# Antibody variants against a Trypanosoma RRM domain-containing protein

Target, the RRM domain-containing protein or one domain of it: MSNRVCIRCPNSVSDEQALLRICSSFGDITDFSLLNSTSGSTTECAFQVEYEEAEDAVAAAGNMNGMEFDGSHLRVFVMRTGK

Starting antibody Fv, numbered sequentially along each chain: VH: QVQLVQSGAEVKKPGSSVKVSCKASGGTIEVLNIGWVRQAPGQGLEWVGSVYSLLDETNYARKFQGRVTITADKSSNIAYMELTSLRFEDTAVYYCAREKKVRAPGSPISTGYAMDVWGQGTTVTVSS VL: QSALTQPPSASGSPGQSVTISCTGTYNLDLGKNPVSWYQQHAGKVPKLMIFEDSKRASGVPDRFSGSKSGNTASLTVSGLQAEDEADYYCSSYDSSLKRFVFGGGTKLTVL

Predicted complex (target, then binder):
């Protein structure tokens, strides 16, 4: 089980801080990357967020997936432990 | 494992300022929430203020509003608390602490904080 | 004039149980805000013992327990030992005002 979530946002994100505030509500964040947030994408992550606890990553994905943000719906999932 | 190491003891005159540092290791200050708590001799714990760097937010206890500035420097991984216009009653041990998110039972979101990692404390003495 | 009220002292004999209360006053509703408890031995830094009303911090013995009912939180120390003699502080974060609050502290004496 991974401690990281991927957030895909079809539209560009105008308020990156608002999205980080939402992410922070699920637990303590140990790392984050703001990617592709200015252009939007349905295939690449706009943000990746790492939580201190894996359970918090699961909670974030479960609660944020399908959430309306900036006039579109987020796709949020826990990233697989990579190789 | 987050650890917090504070700057050394200070002796200051009334009307001057003090800036206490809190160096983080085992975590980056950018994602750490840092609170400052003081304890005057023989007294209880008193919250001074907190910096939430990820959220670009700083909050101060009403009592210190206008005299305290709390910052975090990403390049050095150090948080600072500066208290100005020092008075004799500002004599205390000043602690920095990492604030972890906490939630009410059954809530899917965190609405609070608890201080789970503490610095060793910095004694500030205000004396003529 | 903390928004959290604790008794100034409590005491018990070795092996007994002692309960320290923490009640919200003024602008702090403990029914809505989680409570934490800190232990501080004389001359030492505070240590987090309990968070989220009843969860023990890492390394804290299970003889320390926390509970909350309505606007009152409680710390119970069972099987009291000499090393439990310390000051105990409750704390909560007021999410509406974005402020930390500490209780005035309770000096626990082991008789």
């Amino acid at each position: 089980m991974s401690n990281r979530v991927c957030i895909r946002c079809p539209n560009s994100v105008s308020d990156e801080q608002a999205l980080l505030r939402i992410c922070s509500s699920f637990g303590d964040i140990t790392d984050f990357s703001l990617l592709n947030s200015t252009s939007g994408s349905t295939t690449e992550c706009a943000f990746q967020v790492e939580y201190e606890e894996a359970e918090d990553a699961v909670a974030a994905a479960g609660n944020m997936n399908g959430m309306e943000f900036d006039g579109s719906h987020l796709r949020v999932f826990v990233m697989r432990t990579g190789k | 494992q987050v650890q917090l190491v504070q700057s050394g003891a200070e002796v200051k005159k009334p009307g001057s300022s003090v800036k206490v540092s809190c160096k983080a290791s085992g975590g980056t200050i950018e994602v750490l929430n840092i609170g400052w708590v003081r304890q005057a001799p023989g007294q209880g714990l008193e919250w001074v203020g907190s910096v939430y760097s990820l959220l670009d937010e700083t909050n101060y206890a009403r009592k210190f509003q206008g005299r305290v500035t709390i910052t975090a420097d990403k390049s050095s991984n150090i948080a600072y608390m500066e208290l100005t216009s020092l008075r004799f009653e500002d004599t205390a041990v000043y602690y920095c602490a990492r604030e972890k998110k906490v939630r009410a039972p059954g809530s899917p979101i965190s609405t609070g904080y608890a201080m789970d990692v503490w610095g060793q404390g910095t004694t500030v003495t205000v004396s003529s | 004039q903390s928004a959290l009220t604790q008794p100034p002292s409590a005491s018990g004999s070795p092996g007994q149980s002692v309960t320290i209360s923490c009640t919200g006053t003024y602008n702090l509703d403990l029914g809505k805000n989680p409570v934490s408890w800190y232990q501080q031995h004389a001359g030492k830094v505070p240590k987090l013992m309990i968070f989220e009303d009843s969860k023990r911090a890492s390394g804290v013995p299970d003889r320390f327990s926390g509970s909350k009912s309505g606007n009152t939180a409680s710390l119970t120390v069972s099987g009291l030992q000499a090393e439990d003699e310390a000051d105990y502080y409750c704390s909560s974060y007021d999410s509406s005002l974005k402020r930390f609050v500490f209780g005035g502290g309770t000096k626990l004496t082991v008789l």

All structures and outcomes here are computed predictions, unverified by experiment.

## 1. Heavy-chain R98T and R103P

In CDR-H3, Arg98 forms a salt bridge with target Glu52, while Arg103 forms one with target Asp56 and hydrogen-bonds to the Phe26 backbone. Does this variant weaken or strengthen the predicted association?

It weakens it greatly, leaving no reliable docking. Removing positive charges that face acidic residues is the likely cause.

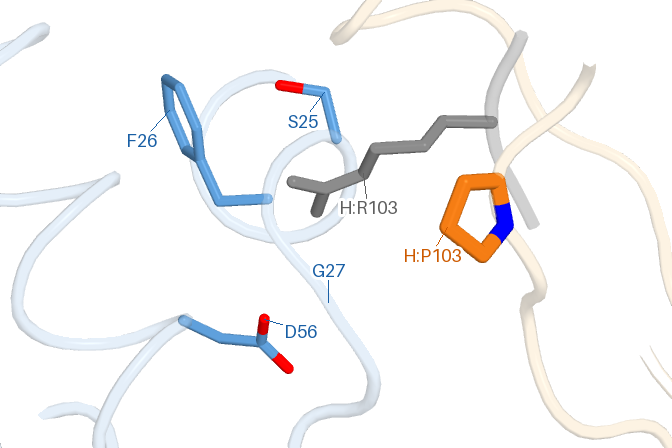
Heavy-chain R103P near target Phe26 and Asp56, with the old side chain gray, the new one orange and the target blue. These views use one predicted model apiece and draw its polar contacts as dashes; the text goes by what most predictions agree on, which may be fewer bonds.

## 2. Heavy-chain R103K and M115L

Arg103 holds target Phe26 and Asp56; Met115 has no stable target contact. Should this be considered a gain-of-binding variant?

Yes, it gains predicted binding and becomes the working design. Lys103 preserves arginine's interactions, Leu115 stays off the target, and heavy-chain Lys101 adds a hydrogen bond to the target's Ser24 backbone. Lysine appears to suffice here, though either mutation could supply the gain.

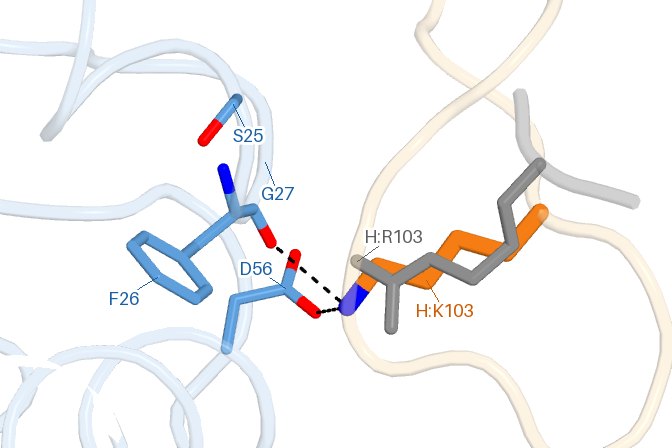
Heavy-chain R103K near target Phe26 and Asp56.

## 3. Heavy-chain L54F and K101I

Leu54, in CDR-H2, rests against target Leu20, Ile29 and Phe32, its backbone bonding to Gln17. Lys101 lies along target Ser24, Gly27 and Asp28, hydrogen-bonding to Ser24 and Asp28. Judge the variant: does predicted binding drop?

Yes, steeply, and the model cannot place the antibody with confidence. Phenylalanine may fit leucine's site poorly, and isoleucine lacks lysine's hydrogen-bonding amine.

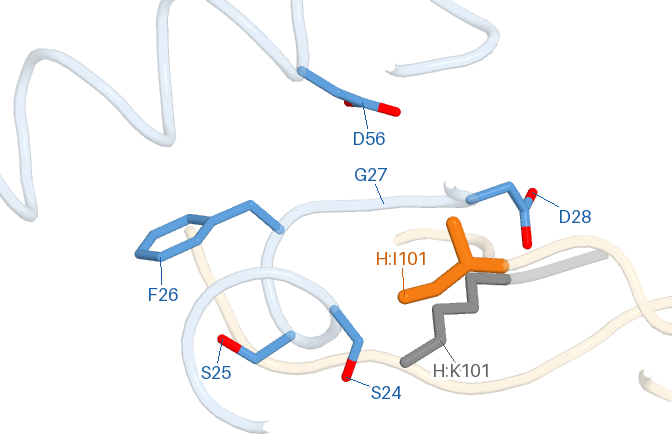
Heavy-chain K101I, overlaid on the earlier pose, near target Ser24 and Asp28.

## 4. Heavy-chain N33G and S110L

Asn33, in CDR-H1, grazes target Asp28. Ser110 bonds to the target's Ser25 backbone through both backbone and side chain. Is the modelled association weaker or stronger?

Much weaker. Gly33 loses contact, Leu110 only brushes target Ser25 to Gly27, and the antibody shifts. Heavy-chain Thr28 finds new hydrogen bonds, but Leu54 leaves target Ile29 and Phe32. Losing the Ser25 anchor may allow the slide.

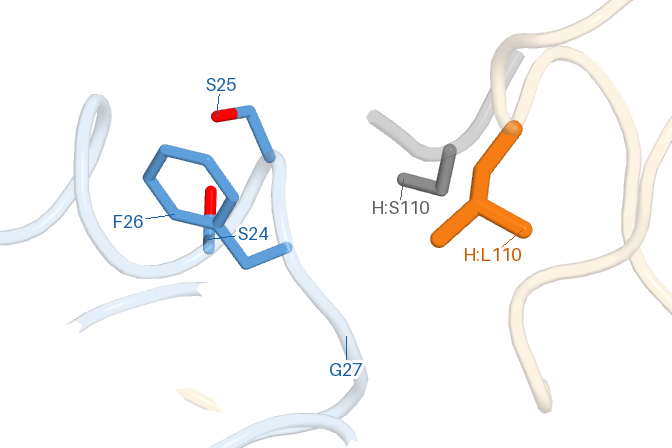
Heavy-chain S110L near target Ser25 and Phe26.

## 5. Heavy-chain N33Y and K100D

Asn33 and Lys100 both lightly touch target Asp28, and Lys100 also skims Glu53. Does this count as a gain-of-binding variant?

No, predicted binding falls sharply, with no trustworthy pose. Aspartate probably repels this acidic patch, and tyrosine's bulk may add trouble.

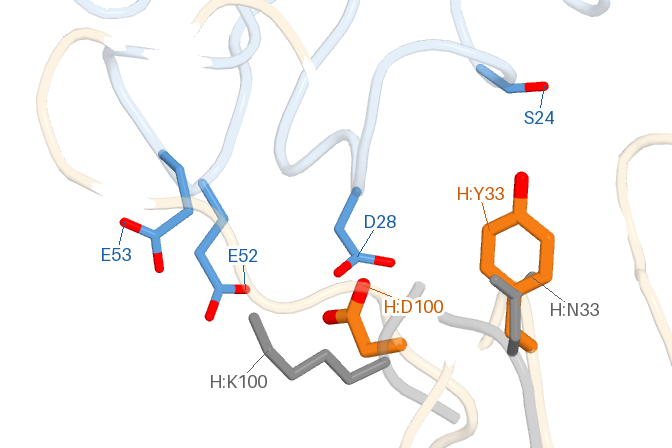
Heavy-chain K100D and N33Y, overlaid on the earlier pose, near target Asp28 and Glu53.

## 6. Heavy-chain L55S and P108I

Leu55 leans on target Arg21 and bonds to it through its backbone. Pro108 sits against target Phe26. Does computed binding drop?

Yes, it drops. Ser55 loses contact, Ile108 meets target Asn63 instead, and CDR-H1 loses packing despite a new salt bridge from heavy-chain Lys100 to target Glu53. Serine may be too small to cover arginine's hydrocarbon stem.

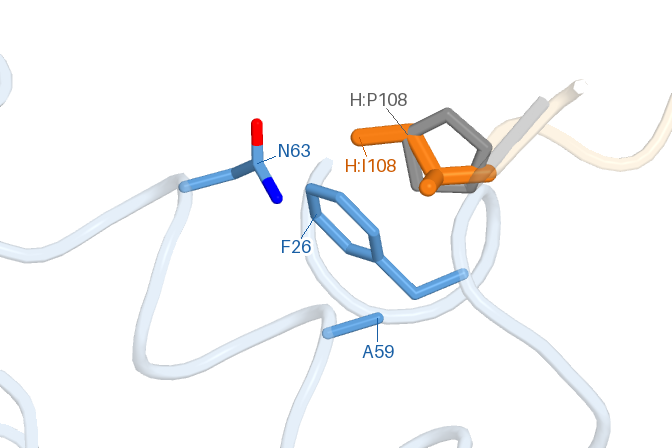
Heavy-chain P108I near target Phe26 and Asn63.

## 7. Heavy-chain P108K and S110P

Pro108 contacts target Phe26, and Ser110 hydrogen-bonds to target Ser25. Does the variant weaken or strengthen the predicted association?

It weakens it. Lys108 has no lasting contact, and the CDR-H1 and CDR-H2 contacts rearrange. Pro110 rests on target Ser25 and Phe26 but has no backbone NH to donate, which plausibly explains the missing hydrogen bond.

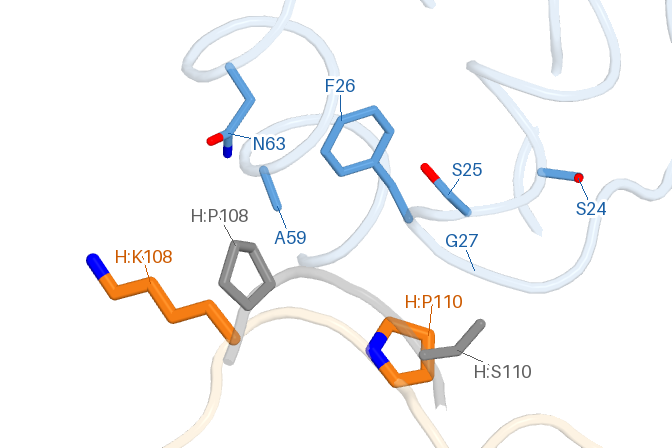
Heavy-chain S110P and P108K near target Ser25, Phe26 and Asn63.

## 8. Heavy-chain K103M and P108F

Lys103 pairs with target Asp56 and the Phe26 backbone, while Pro108 also touches Phe26. Is this a gain-of-binding variant?

No, it loses predicted binding heavily, and the docking becomes uncertain. Methionine has roughly lysine's reach without its charge, suggesting that charge matters, although Phe108 may share the blame.

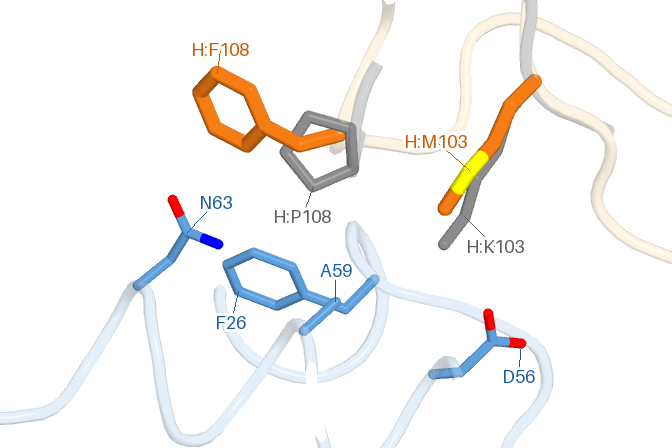
Heavy-chain P108F and K103M, overlaid on the earlier pose, near target Phe26 and Asp56.

## 9. Heavy-chain L54K and L55Y

Leu54 covers target Leu20, Ile29 and Phe32, and Leu55 lies against target Arg21. Judge the variant: does modelled binding fall?

Yes, it falls. Tyr55 keeps target Arg21 and hydrogen-bonds to Ser24, but Lys54 only skims Gln17 and Leu20, and CDR-H1 packing loosens. A charge probably suits this hydrophobic patch badly, and new salt bridges elsewhere do not compensate.

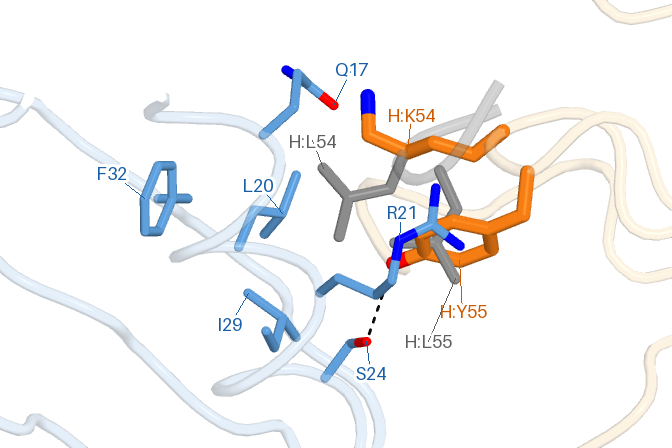
Heavy-chain L54K and L55Y near target Leu20, Arg21 and Phe32.

## 10. Heavy-chain E30Y and L55I

Glu30, in CDR-H1, rests on target Phe32, and Leu55 on target Arg21. Does the predicted association weaken or strengthen?

It does neither, so the working design stands. Both new residues reproduce the old contacts, although heavy-chain Val31 slips off target Ile29. These positions seem tolerant of replacements that preserve packing.

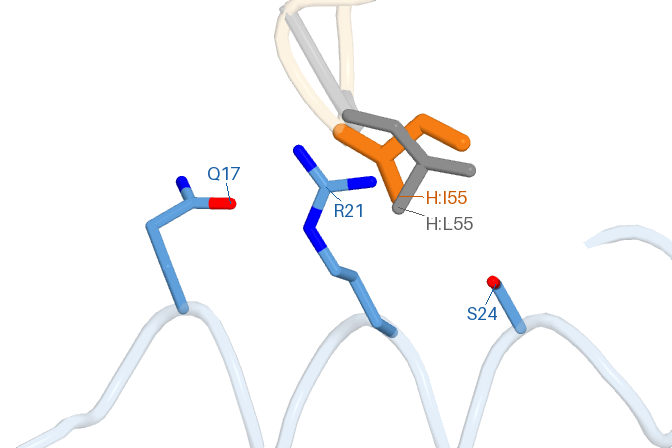
Heavy-chain L55I near target Arg21.

## 11. Heavy-chain S53L and S110V

Ser53, in CDR-H2, has no regular target contact; Ser110 hydrogen-bonds to target Ser25. Should this be considered a gain-of-binding variant?

Yes, predicted binding improves, and both mutations enter the working design. Val110 keeps the backbone-to-backbone bond and adds packing against target Ser25, so the hydroxyl appears dispensable. Leu53 stays off the target, while its neighbours Leu54 and Leu55 lose backbone hydrogen bonds. Compact valine may fit where leucine did not, but an indirect benefit from Leu53 remains possible.

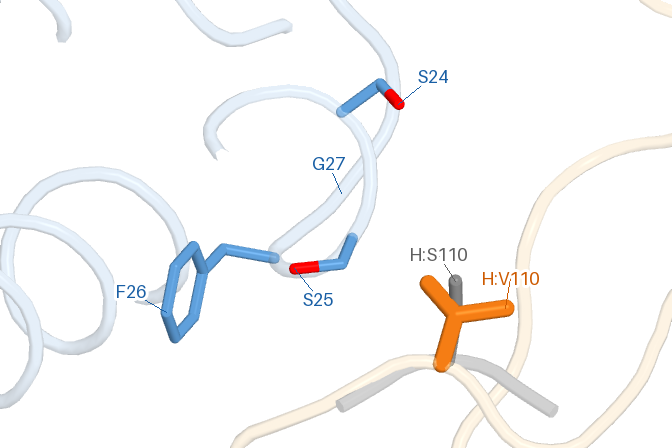
Heavy-chain S110V near target Ser25.

## 12. Heavy-chain R98K and K101Y

Arg98 pairs with target Glu52. Lys101 lies along target Gly27 and Asp28, now forming a salt bridge with the latter. Does expected binding drop?

Yes, severely. Lys98 retains its salt bridge, and Tyr101 keeps the packing and backbone bond but cannot pair with target Asp28 by charge. That loss may contribute, though the largely preserved contacts hardly explain so large a fall.

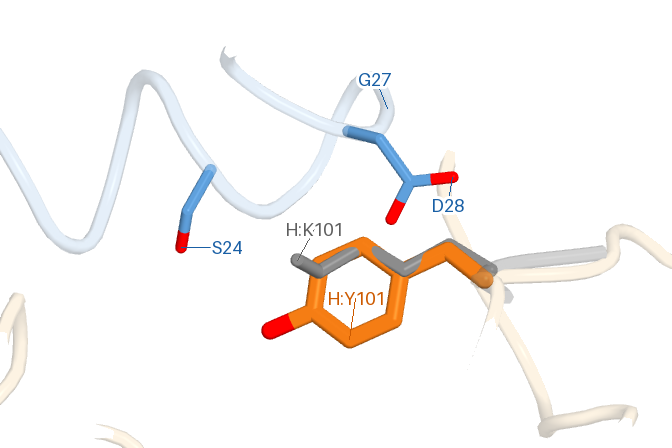
Heavy-chain K101Y near target Gly27 and Asp28.

## 13. Heavy-chain V31T and I109V

Val31 touches target Ile29 and Phe32, and Ile109 touches target Phe26. Is the computed association weakened or strengthened?

Neither, and the mutations are not kept. Thr31 still meets target Phe32 and hydrogen-bonds to the Ile29 backbone, while Val109 stays on Phe26. Similar branched shapes probably make these even trades.

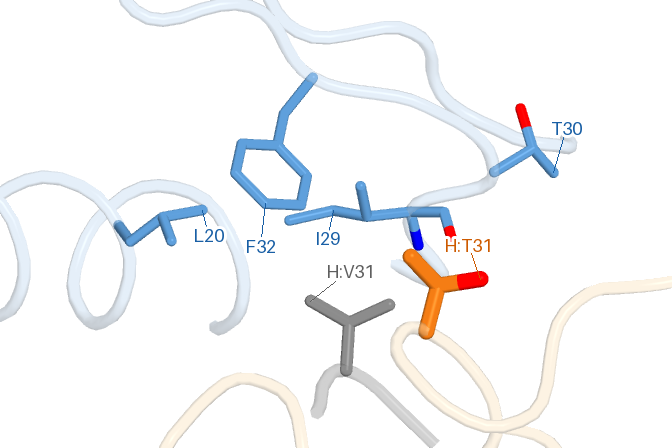
Heavy-chain V31T near target Ile29 and Phe32.

## 14. Heavy-chain I109V and light-chain F100I

Heavy-chain Ile109 rests on target Phe26; light-chain Phe100, in CDR-L3, makes no consistent target contact. Is this a gain-of-binding variant?

Yes, it gains predicted binding and becomes the working design. Val109 keeps target Phe26, and light-chain Ile100 remains off the target, so the contacts do not explain the gain. Since I109V was just part of a neutral pair, an indirect light-chain effect is plausible but unproven.

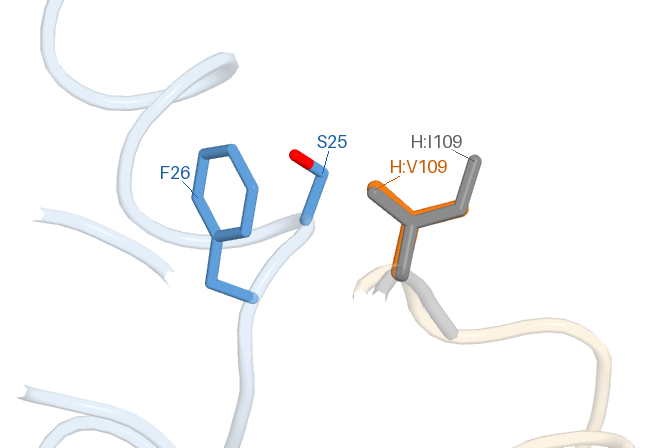
Heavy-chain I109V near target Ser25 and Phe26.

## 15. Heavy-chain L54H and R98I

Leu54 sits on target Leu20, Ile29 and Phe32, and Arg98 pairs with target Glu52. Judge the variant: does predicted binding drop?

Yes, by a wide margin. His54 hydrogen-bonds to target Gln17 and Ser24 but gives up Ile29, and Ile98 loses contact. The added bonds apparently cannot replace the salt bridge and hydrophobic fit.

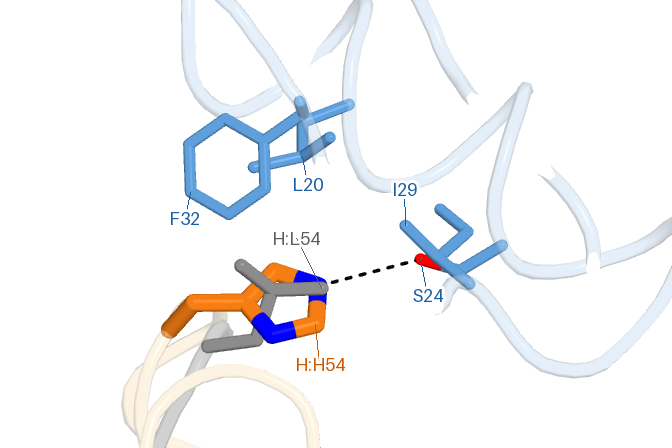
Heavy-chain L54H near target Leu20, Ser24 and Phe32.

## 16. Heavy-chain L54I and K100D

Leu54 covers the same hydrophobic patch, and Lys100 now forms a salt bridge with target Glu52. Does the modelled association weaken or strengthen?

It weakens markedly. Ile54 gains a backbone bond to target Gln17 but keeps only Ile29 from the patch. Asp100 sits near target Asp28 and Glu52, and heavy-chain Arg98 loses its salt bridge too, consistent with repulsion disrupting the site.

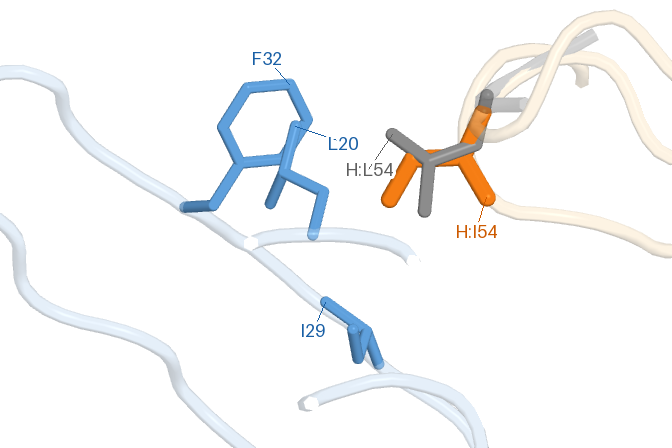
Heavy-chain L54I near target Leu20, Ile29 and Phe32.

## 17. Heavy-chain V31A and P108A

Val31 now rests on target Thr30 and Phe32, and Pro108 on target Asn63. Should this count as a gain-of-binding variant?

No, it loses predicted binding. Both alanines merely graze the target, and heavy-chain Glu30 leaves target Phe32. They are probably too small to maintain the packing.

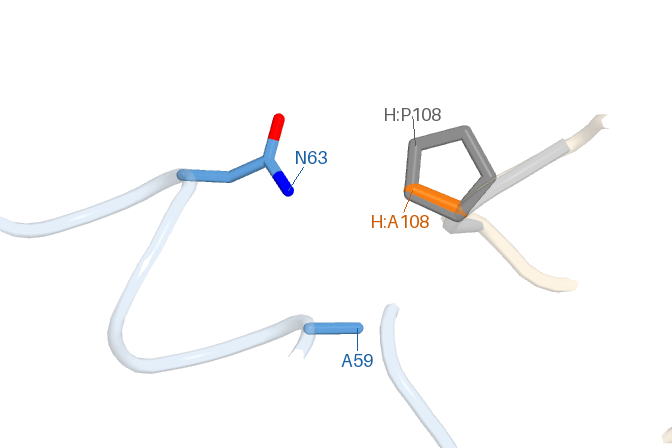
Heavy-chain P108A near target Ala59 and Asn63.

## 18. Heavy-chain L54F and E57H

Leu54 spans target Leu20, Ile29 and Phe32, while Glu57 forms a salt bridge with target Arg21. Does computed binding drop?

Yes, substantially. Phe54 retains only target Leu20, and His57 loses contact. Poorer hydrophobic fit and the missing negative charge probably both contribute.

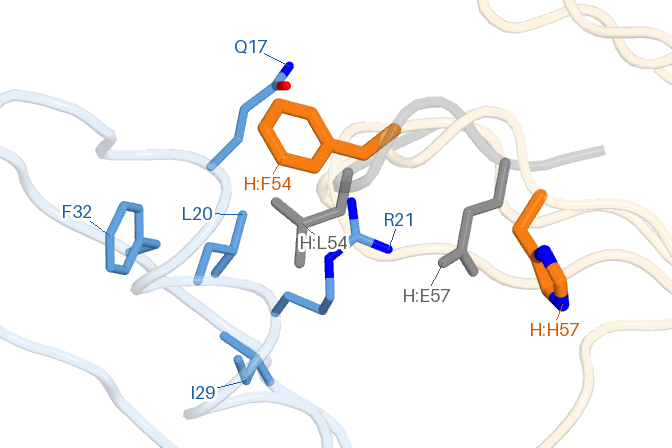
Heavy-chain L54F and E57H near target Leu20, Arg21 and Phe32.

## What the predictions favor

The best design is variant 14, carrying heavy-chain S53L, R103K, I109V, S110V and M115L with light-chain F100I. Its modelled interface is confident, and its predicted binding is far better than the start's.

Its sequence is: VH: QVQLVQSGAEVKKPGSSVKVSCKASGGTIEVLNIGWVRQAPGQGLEWVGSVYLLLDETNYARKFQGRVTITADKSSNIAYMELTSLRFEDTAVYYCAREKKVKAPGSPVVTGYALDVWGQGTTVTVSS VL: QSALTQPPSASGSPGQSVTISCTGTYNLDLGKNPVSWYQQHAGKVPKLMIFEDSKRASGVPDRFSGSKSGNTASLTVSGLQAEDEADYYCSSYDSSLKRIVFGGGTKLTVL

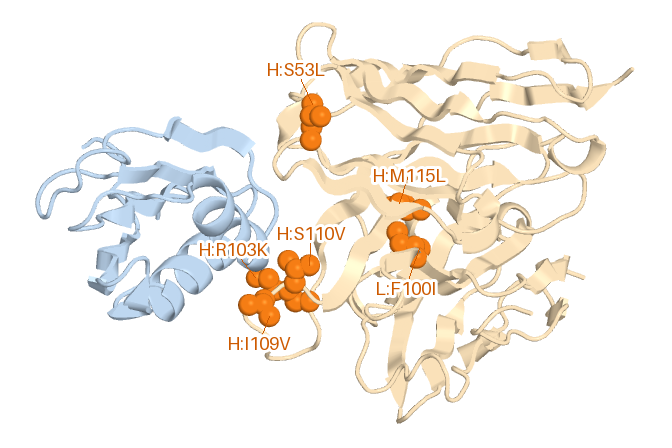
The final complex, with the target pale blue, the binder pale orange and side chains that differ from the start as orange spheres.

The heavy chain carries the interface. Because mutations came in pairs, each positional preference is an inference.

The predictions favor positive CDR-H3 side chains facing the target's acidic surface: Arg98 and Lys100 by Glu52, Lys101 by Asp28, and lysine or arginine at 103 by Asp56. Heavy-chain Glu57 supplies the opposite charge for target Arg21.

They also favor modest hydrophobic side chains: heavy-chain Leu54 on target Leu20, Ile29 and Phe32, leucine or isoleucine at 55 on Arg21, Pro108 near Phe26 and Asn63, and valine or isoleucine at 109 on Phe26. Against target Phe32, heavy-chain 30 accepts glutamate or tyrosine, and 31 valine or threonine. At heavy-chain 110, the models favor valine, with the backbone bond to target Ser25 intact.

On the heavy chain, the predictions argue against removing those charges, placing aspartate at 100, replacing Leu54 or Pro108, shrinking 31 or 55, and putting leucine or proline at 110.